Target: Periplasmic fimbrial chaperone protein, from Enterobacterales (the sequence may cover a single domain): MKGTPEDVAGNLRWVETGNKLKVENPTPFYMNLASVTVGGKPITGLEYIPPFADKTLNMPGGTRGDIEWSIITDFGGESHPFHYVLK
Starting binder, a nanobody: QVQLQESGGGLVQAGGSLRLSCAASGSIASFDNMDWDRQAPGKQRELVATILKDGSTNYADSVKGRFTISRDNAKNTVYLQMNSLKPEDTAVYYCNARKIDSSGYVTDYWGQGTQVTVSS

Co-folded model of the target and the binder:
Amino acid sequence: MKGTPEDVAGNLRWVETGNKLKVENPTPFYMNLASVTVGGKPITGLEYIPPFADKTLNMPGGTRGDIEWSIITDFGGESHPFHYVLK
Amino acid sequence: QVQLQESGGGLVQAGGSLRLSCAASGSIASFDNMDWDRQAPGKQRELVATILKDGSTNYADSVKGRFTISRDNAKNTVYLQMNSLKPEDTAVYYCNARKIDSSGYVTDYWGQGTQVTVSS
């Protein structure tokens, strides 16, 4: 695949389960998370997600809501934010 | 407003094949991603195969070499060819399409699912 991780970072998929937040990466790029919030609350312990892999992050107890994220770009900066609105 | 309809599921013996189809009510060329997911009873939904806007594909390790995702933009249809089926492939299979707007907002469209049952 040609392009950069930030071109396809909006394709990261999120699953909230209990006190865990799973992120799935369906792209051929390593996705290096710069920031993640759930319901406006920041998630710590961010990791990179290998191509077509998933990772599980801890959420503070009782945390639910819309997910906002950004990645570290190939140029070392932070991408624009992406938004997944829970339904 | 796009609707997705899966078809092609059924009962098959281990070692057999099935071809799933996902027909969209509108153009699929504009989606950023289309996926097949599956969910077995009592388990979390898992990502099985993906096809990105540029046509590149990826697969879960459990299905690599056995399943092939493809699309036909003229027919607005995505396919999952499933070969060498195993009992652990038994699940409801869902088609998903994703659109990302210029502000970074994600919209997901899901089909209703089609049951695949693999007998031993």

No laboratory affinity data stand behind anything below: the structures and the binding outcomes alike are computed predictions. Residue numbers simply count along each chain as shown.

## Round 1: Y105N

The starting design was the first incumbent, the design each new mutation had to beat. Its Y105 sits in CDR3, where the aromatic side chain lay against the target's H83 and V85. Y105N put a small, polar amide there instead.

Y105N may render the binder less potent at binding the target than the incumbent, according to the prediction. N105 only grazed the target's H83, and T50, over in CDR2, lost its packing against the target's F52. The likely reason is that asparagine is too small and too polar to replace the contact surface of an aromatic ring. The incumbent stayed.

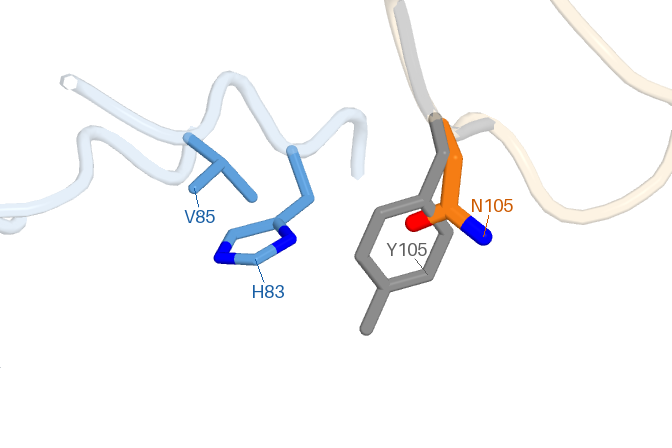
Close-up of Y105N, with the old side chain in gray, the new one in orange and the target's H83 and V85 in blue. Only one of the repeated predictions is pictured each time, with dashes for its possible hydrogen bonds; the text counts only contacts that most of the models share.

## Round 2: T50K/N58R/I100Q

Three mutations came together. In CDR2, T50 packed against the target's P26 and F52, and N58 also rested on F52. In CDR3, I100 nestled against the target's G10, N11 and F82. The variant placed two positive charges in CDR2 and a polar amide at the CDR3 position.

The binder with T50K/N58R/I100Q should bind the target far less avidly than the incumbent, by prediction. The model could not place the new side chains reliably, so there are no new contacts to read. A plausible inference is that charged and polar groups suit this largely nonpolar surface poorly, but the round cannot say which mutation did the harm. The incumbent stayed.

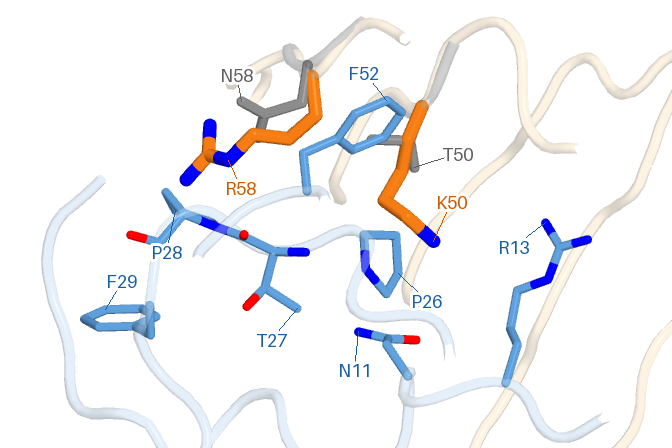
Close-up of T50K and N58R, laid onto the earlier design's pose, near the target's P26, P28 and F52.

## Round 3: D32N

D32, in CDR1, made only a light contact with the target's N11. D32N kept nearly the same size and shape but removed the negative charge.

D32N is predicted to be a heavy loss for binding. Yet N32 touched the target's N11 just as lightly as D32 had, and no other contact changed. The modelled interface therefore does not explain the result. The incumbent stayed.

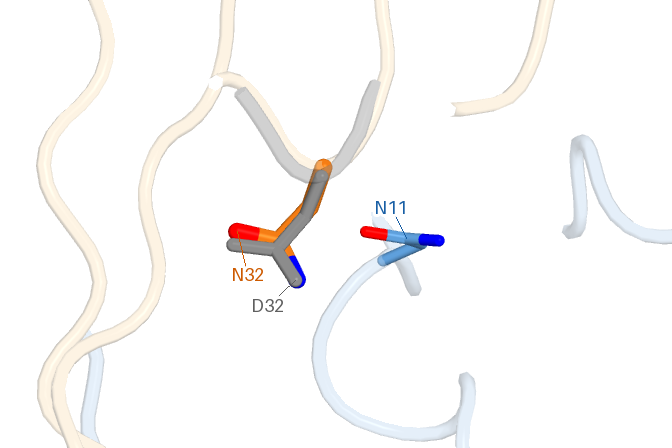
Close-up of D32N beside the target's N11.

## Round 4: R98N

R98, in CDR3, used its side chain to hydrogen-bond to the backbone of the target's G10 and L12. R98N swapped this long, positively charged side chain for a short, neutral one.

Relative to the incumbent, R98N probably binds much worse, the prediction says. N98 merely brushed the target's N11, and the hydrogen bonds were gone. Elsewhere, the binder's V106 picked up packing against the target's G10 and W69, and its D108 against the target's Y84, but these gains apparently did not compensate. Asparagine is probably too short to do the arginine's job. The incumbent stayed.

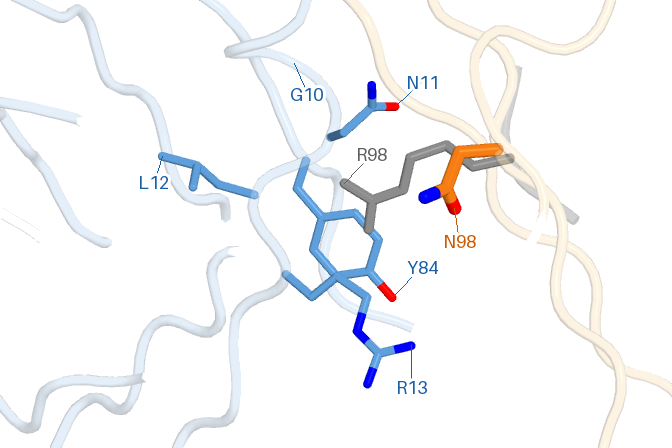
Close-up of R98N near the target's G10, N11 and L12.

## Round 5: N33D/Y105Q/D108L

This round changed one CDR1 residue and two in CDR3. N33 packed against the target's N11, Y105 covered the target's H83 and V85, and D108 lightly touched the target's Y84. The variant added a negative charge at 33, removed one at 108, and traded the aromatic ring at 105 for a flexible amide.

What the N33D/Y105Q/D108L variant is predicted to do to binding, relative to the incumbent, is reduce it sharply. Its contacts could not be modelled with confidence. Losing the ring at 105 may have contributed, in line with Y105N, but the three effects cannot be separated. The incumbent stayed.

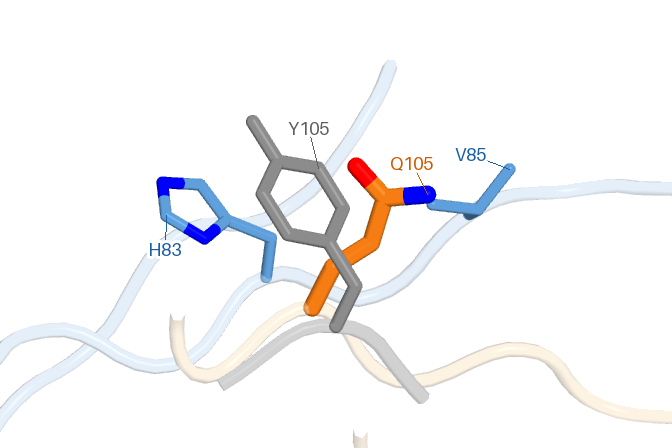
Close-up of Y105Q near the target's H83 and V85.

## Round 6: T50L/G104R/D108Y

T50 still packed against the target's P26 and F52. G104, in CDR3, shared a backbone-to-backbone hydrogen bond with the target's H83, while D108 grazed the target's Y84. The mutations brought a larger nonpolar side chain to 50, a long charged one to 104 and an aromatic one to 108.

T50L/G104R/D108Y may render the binder far less potent at binding the target than the incumbent, again by prediction. No trustworthy placement emerged for the new residues. Arginine is vastly bulkier than glycine, so crowding at 104 is one possible cause, though nothing here isolates it. The incumbent stayed.

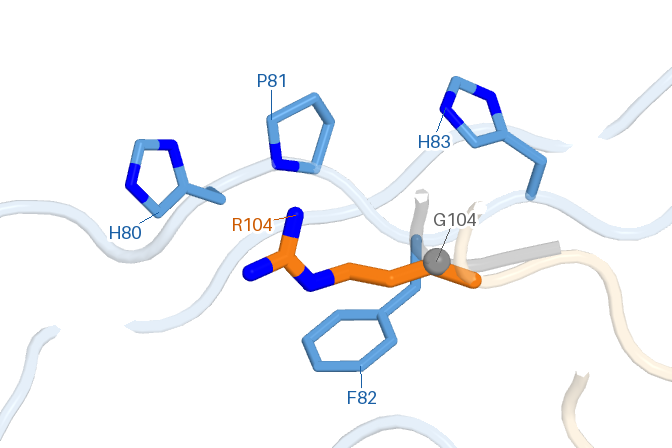
Close-up of G104R near the target's H80, P81, F82 and H83.

## Round 7: G104P

This time G104 was changed alone. Its role was the backbone hydrogen bond with the target's H83, and G104P replaced the most flexible residue with the most rigid.

The binder with G104P should bind the target far less avidly than the incumbent, as predicted. Surprisingly, the backbone bond to H83 was still modelled, and P104 added packing against the target's H80 and F82. R98 gained a hydrogen bond to the backbone of the target's N11, and V106 reached G10 and W69. The contacts thus do not account for the loss; proline's stiffness in the loop is only a possible reason. The incumbent stayed.

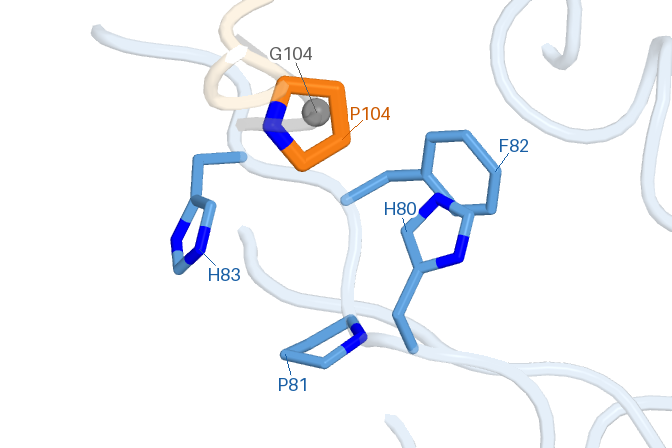
Close-up of G104P near the target's H80, F82 and H83.

## Round 8: N58M

N58, in CDR2, rested its polar side chain on the target's F52. N58M exchanged it for a longer, flexible, nonpolar one.

N58M is predicted to be a gain for binding. M58 kept the contact with F52 and spread onto the target's T27, P28 and P51. Methionine probably suits this patch because it offers more nonpolar surface to the prolines and the phenylalanine. N58M was carried forward, and the design bearing it became the new incumbent.

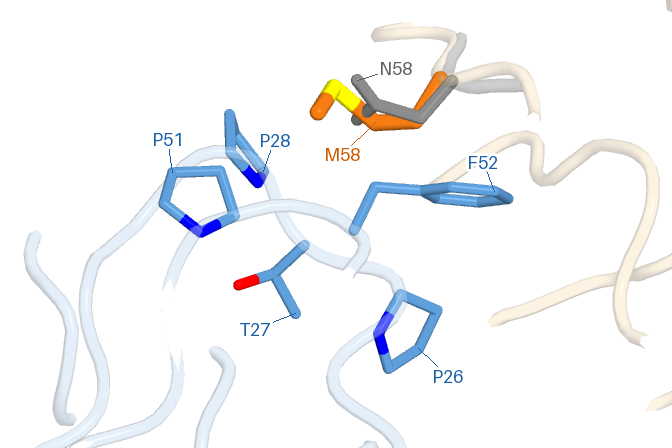
Close-up of N58M near the target's T27, P28, P51 and F52.

## Round 9: T50Y/V106H/D108L

In the new incumbent, T50 packed against the target's P26. V106, in CDR3, made a backbone-to-backbone hydrogen bond with the target's H83 and packed against Y84, which D108 also touched lightly. The mutations put a large aromatic residue at 50, an imidazole at 106 and a nonpolar side chain at 108.

Relative to the incumbent, T50Y/V106H/D108L probably binds much worse, according to the prediction. The modelled pose was too uncertain to yield contacts. Histidine is more polar than valine and may fit less well beside Y84, but any of the three could be responsible. The incumbent stayed.

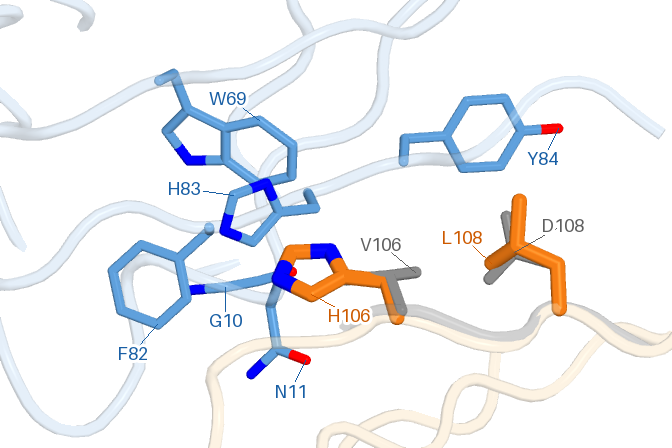
Close-up of V106H and D108L, laid onto the earlier design's pose, near the target's W69, H83 and Y84.

## Round 10: T50F

Here position 50 was tested alone. T50 packed against the target's P26, and T50F enlarged it to a fully nonpolar aromatic side chain.

What the T50F variant is predicted to do to binding, relative to the incumbent, is reduce it. F50 held on to P26 and added the target's N11, but the neighboring L52 lost its packing against the target's T27. A likely reading is that the bulky ring disturbs the rest of CDR2 by more than its own contacts repay. The incumbent stayed.

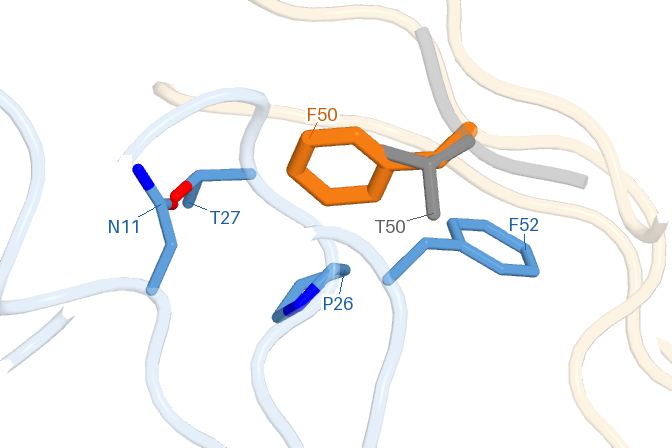
Close-up of T50F near the target's N11, P26 and T27.

## Round 11: N33L/D54Q/Y105F

N33 packed against the target's N11, D54 in CDR2 skimmed the target's K2, and Y105 lay on the target's H83 and V85. The variant made position 33 nonpolar, neutralized the charge at 54, and stripped only the hydroxyl from the ring at 105.

N33L/D54Q/Y105F may render the binder equally potent at binding the target, compared with the incumbent, by prediction. L33 covered both N11 and P26, Q54 settled against K2, and F105 kept both of the tyrosine's contacts; I100 also gained packing against the target's F82. The ring at 105 seems to matter more than its hydroxyl, although the combination could hide small opposing effects. With no advantage shown, the incumbent stayed.

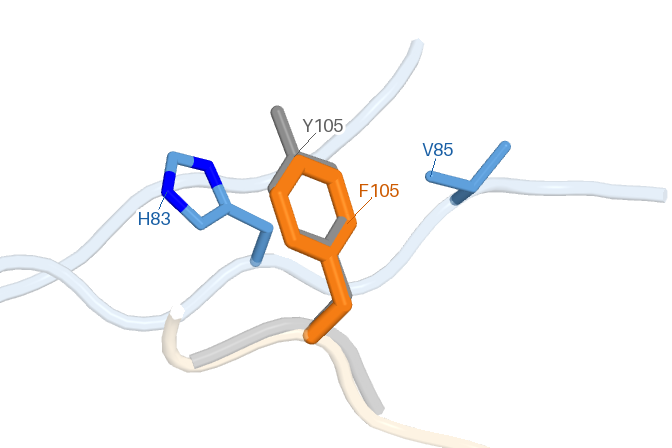
Close-up of Y105F near the target's H83 and V85.

## Round 12: M58F/R98Y/G104S

M58 packed against the target's T27, P28, P51 and F52. R98 hydrogen-bonded through its side chain to the backbone of G10 and L12, and G104 paired backbone to backbone with H83. The mutations put a rigid ring at 58, removed the positive charge at 98 and added a small polar side chain at 104.

The binder with M58F/R98Y/G104S should bind the target far less avidly than the incumbent, the prediction suggests. The new contacts could not be resolved. Loss of the arginine is a reasonable suspect given R98N, but the round does not test it separately. The incumbent stayed.

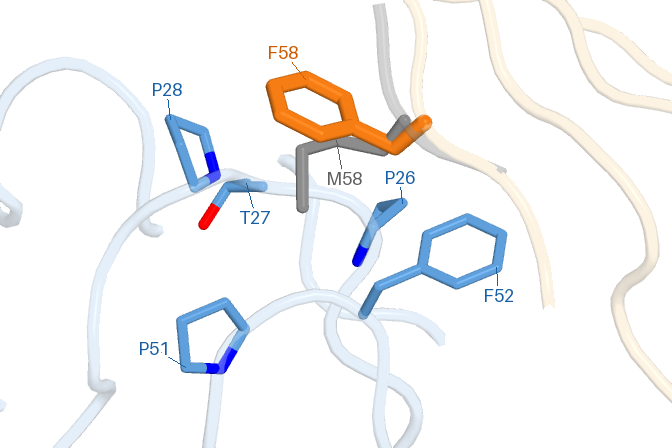
Close-up of M58F near the target's T27, P28, P51 and F52.

## Round 13: R98A

R98 was still hydrogen-bonded to the backbone of the target's G10 and L12. R98A cut its side chain back to a single methyl group.

R98A is predicted to be a heavy loss for binding. A98 held no lasting contact with the target. I100 gained packing against N11, and V106 against G10 and W69, without rescuing the design. Alanine cannot make the arginine's side-chain hydrogen bonds, which probably explains much of the drop. The incumbent stayed.

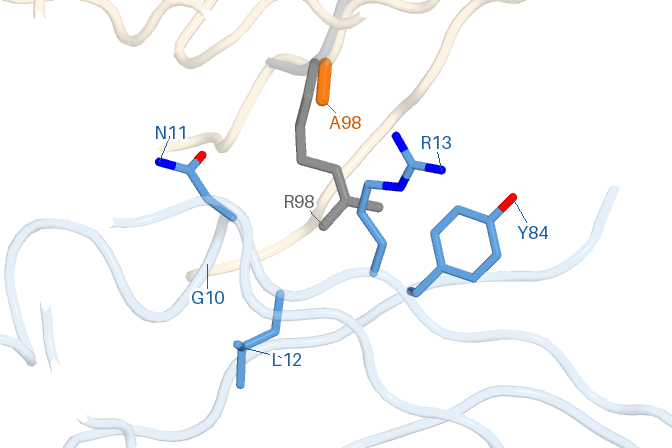
Close-up of R98A near the target's G10, N11 and L12.

## Round 14: N33A/S56V/Y59F

N33 packed against the target's N11. In CDR2, S56 had no lasting contact and Y59 only skimmed F52. The variant trimmed position 33, made 56 nonpolar and removed the hydroxyl at 59.

Relative to the incumbent, N33A/S56V/Y59F probably binds better, by prediction. A33 touched N11 only lightly, V56 packed against P28, and F59 still skimmed F52. The binder's A60 gained packing against F52, while L52 lost P28. R98 turned from the backbone of G10 and L12 to N11, packing and hydrogen-bonding there. The added nonpolar contact at V56 may help, but credit cannot be divided among the three. All were carried forward with N58M as the new incumbent.

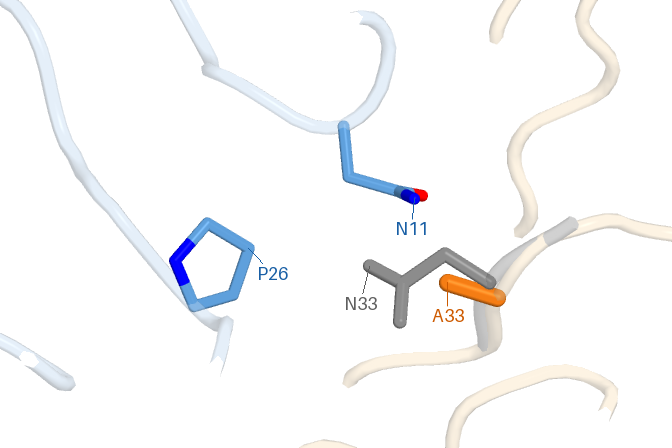
Close-up of N33A near the target's N11 and P26.

## Round 15: L52V/Y105V/D108Y

L52 lightly touched the target's N11, T27 and P28, and Y105 packed against H83. D108 was now well engaged: it packed against and hydrogen-bonded to Y84, and met K87 through a salt bridge and a backbone hydrogen bond. The mutations shortened 52, removed the ring at 105 and swapped the acid at 108 for an aromatic.

What the L52V/Y105V/D108Y variant is predicted to do to binding, relative to the incumbent, is reduce it sharply. V52 moved to the target's M1, V105 barely reached H83, and Y108 packed against R13 and Y84. V56, A60 and R98 lost their packing on P28, F52 and R13 respectively. Tyrosine cannot replace aspartate's negative charge opposite K87, one probable cost among several. The incumbent stayed.

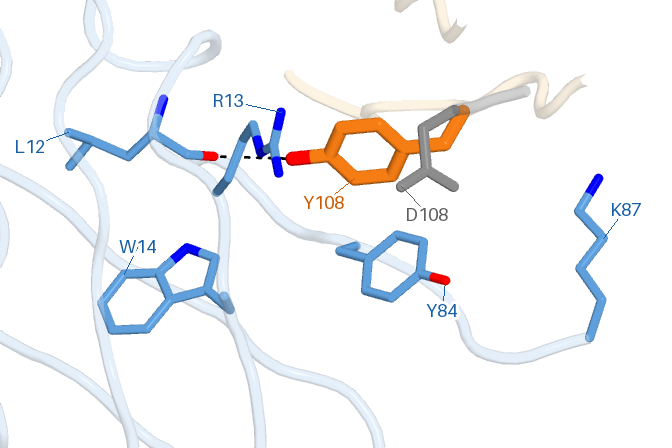
Close-up of D108Y near the target's R13, Y84 and K87.

## Round 16: D35G

D35, in CDR1, formed a salt bridge with the target's R13. D35G removed the side chain altogether.

D35G may render the binder equally potent at binding the target, compared with the incumbent, as predicted. G35 made no lasting contact. L47 gained packing against R13, while R98 returned to the backbone of G10 and L12, giving up its hydrogen bond to N11; I100 also lost N11. The binder's D37 still paired with R13, which may be why losing one acid cost so little. The incumbent stayed.

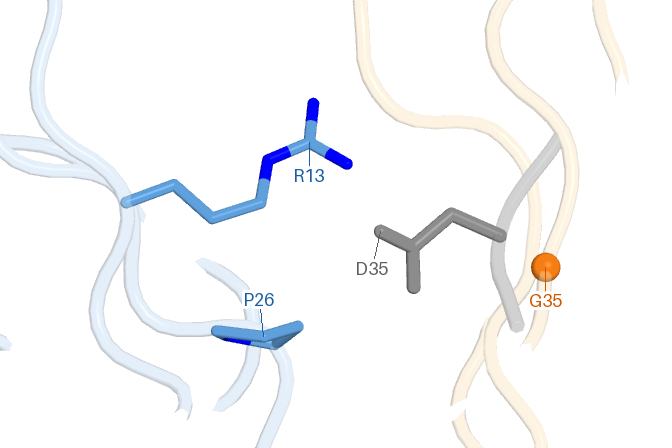
Close-up of D35G near the target's R13 and P26.

## Round 17: V106M

V106 packed against the target's G10, W69, H83 and Y84, and shared a backbone-to-backbone hydrogen bond with H83. V106M kept the position nonpolar but made it longer and more flexible.

The binder with V106M should bind the target as avidly as the incumbent, by prediction. M106 kept the backbone bond to H83 and the packing against Y84, but lost the packing against G10, W69 and H83. A nonpolar side chain of either shape appears acceptable here. The incumbent stayed.

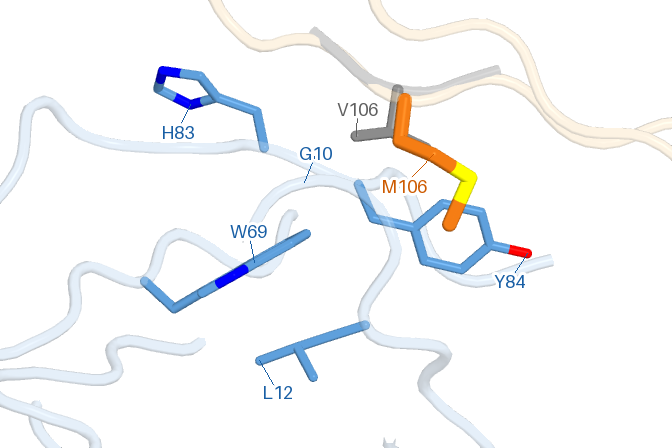
Close-up of V106M near the target's G10, W69, H83 and Y84.

## Round 18: A33V/D35N/D108E

A33 lightly touched N11, D35 held its salt bridge with R13, and D108 engaged both Y84 and K87. The variant enlarged 33, neutralized 35 and lengthened the acid at 108.

A33V/D35N/D108E is predicted to be a loss for binding. V33 packed against N11, and N35 only grazed R13 and P26. E108 kept its hydrogen bond and packing with Y84 but lost both links to K87. L52 gained P28, N96 gained a hydrogen bond to R13, and R98 traded N11 for the backbone of G10; A60 lost F52. The weakened charge pairing may be to blame, with no single mutation isolated. The incumbent stayed.

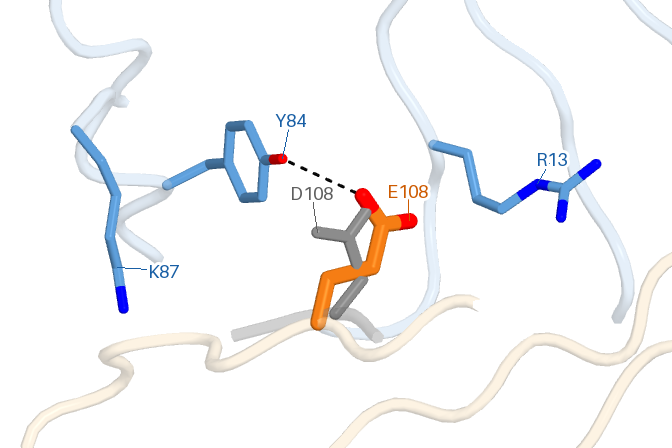
Close-up of D108E near the target's R13, Y84 and K87.

## The design left standing

The last incumbent was the overall best: the starting nanobody with N33A/S56V/N58M/Y59F, predicted to bind far better than the start.

Final binder: QVQLQESGGGLVQAGGSLRLSCAASGSIASFDAMDWDRQAPGKQRELVATILKDGVTMFADSVKGRFTISRDNAKNTVYLQMNSLKPEDTAVYYCNARKIDSSGYVTDYWGQGTQVTVSS

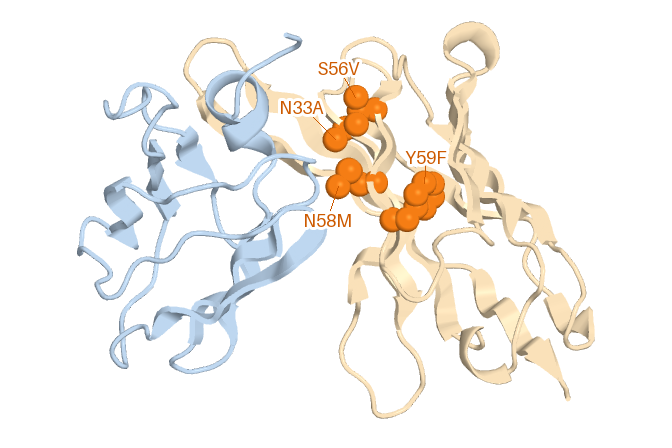
The whole final complex, with the target in pale blue, the binder in pale orange and the side chains that differ from the start as orange spheres.

## What this target wants from a binder

The predictions favor an arginine at 98 above all. It reaches the target's G10, N11 and L12, and both short replacements tested alone were heavily penalized. They also favor glycine at 104: proline alone did badly even with its backbone bond intact, and the arginine and serine variants failed in company. D32 is best kept too, though the contacts do not show why.

In CDR2, the patch around the target's P26, T27, P28 and F52 favors a flexible nonpolar side chain at 58, where methionine was the clear single gain. Valine at 56 may add to this, but it was tested only in company. Position 50 favors staying small: phenylalanine alone hurt, and the other larger residues appeared only in losing combinations.

Along the target's H83 and Y84, position 105 favors an aromatic ring, with phenylalanine seemingly tolerated. Position 106 accepts valine or methionine. Aspartate at 108 looks worth keeping for its link to K87, although every change there came with others. Position 35 is more forgiving, since glycine cost nothing noticeable. At 33, alanine was part of a gain, but its own share is unknown.

What to avoid, on these predictions, is trimming R98, putting bulk at 50, stiffening or crowding 104, and giving up the ring at 105.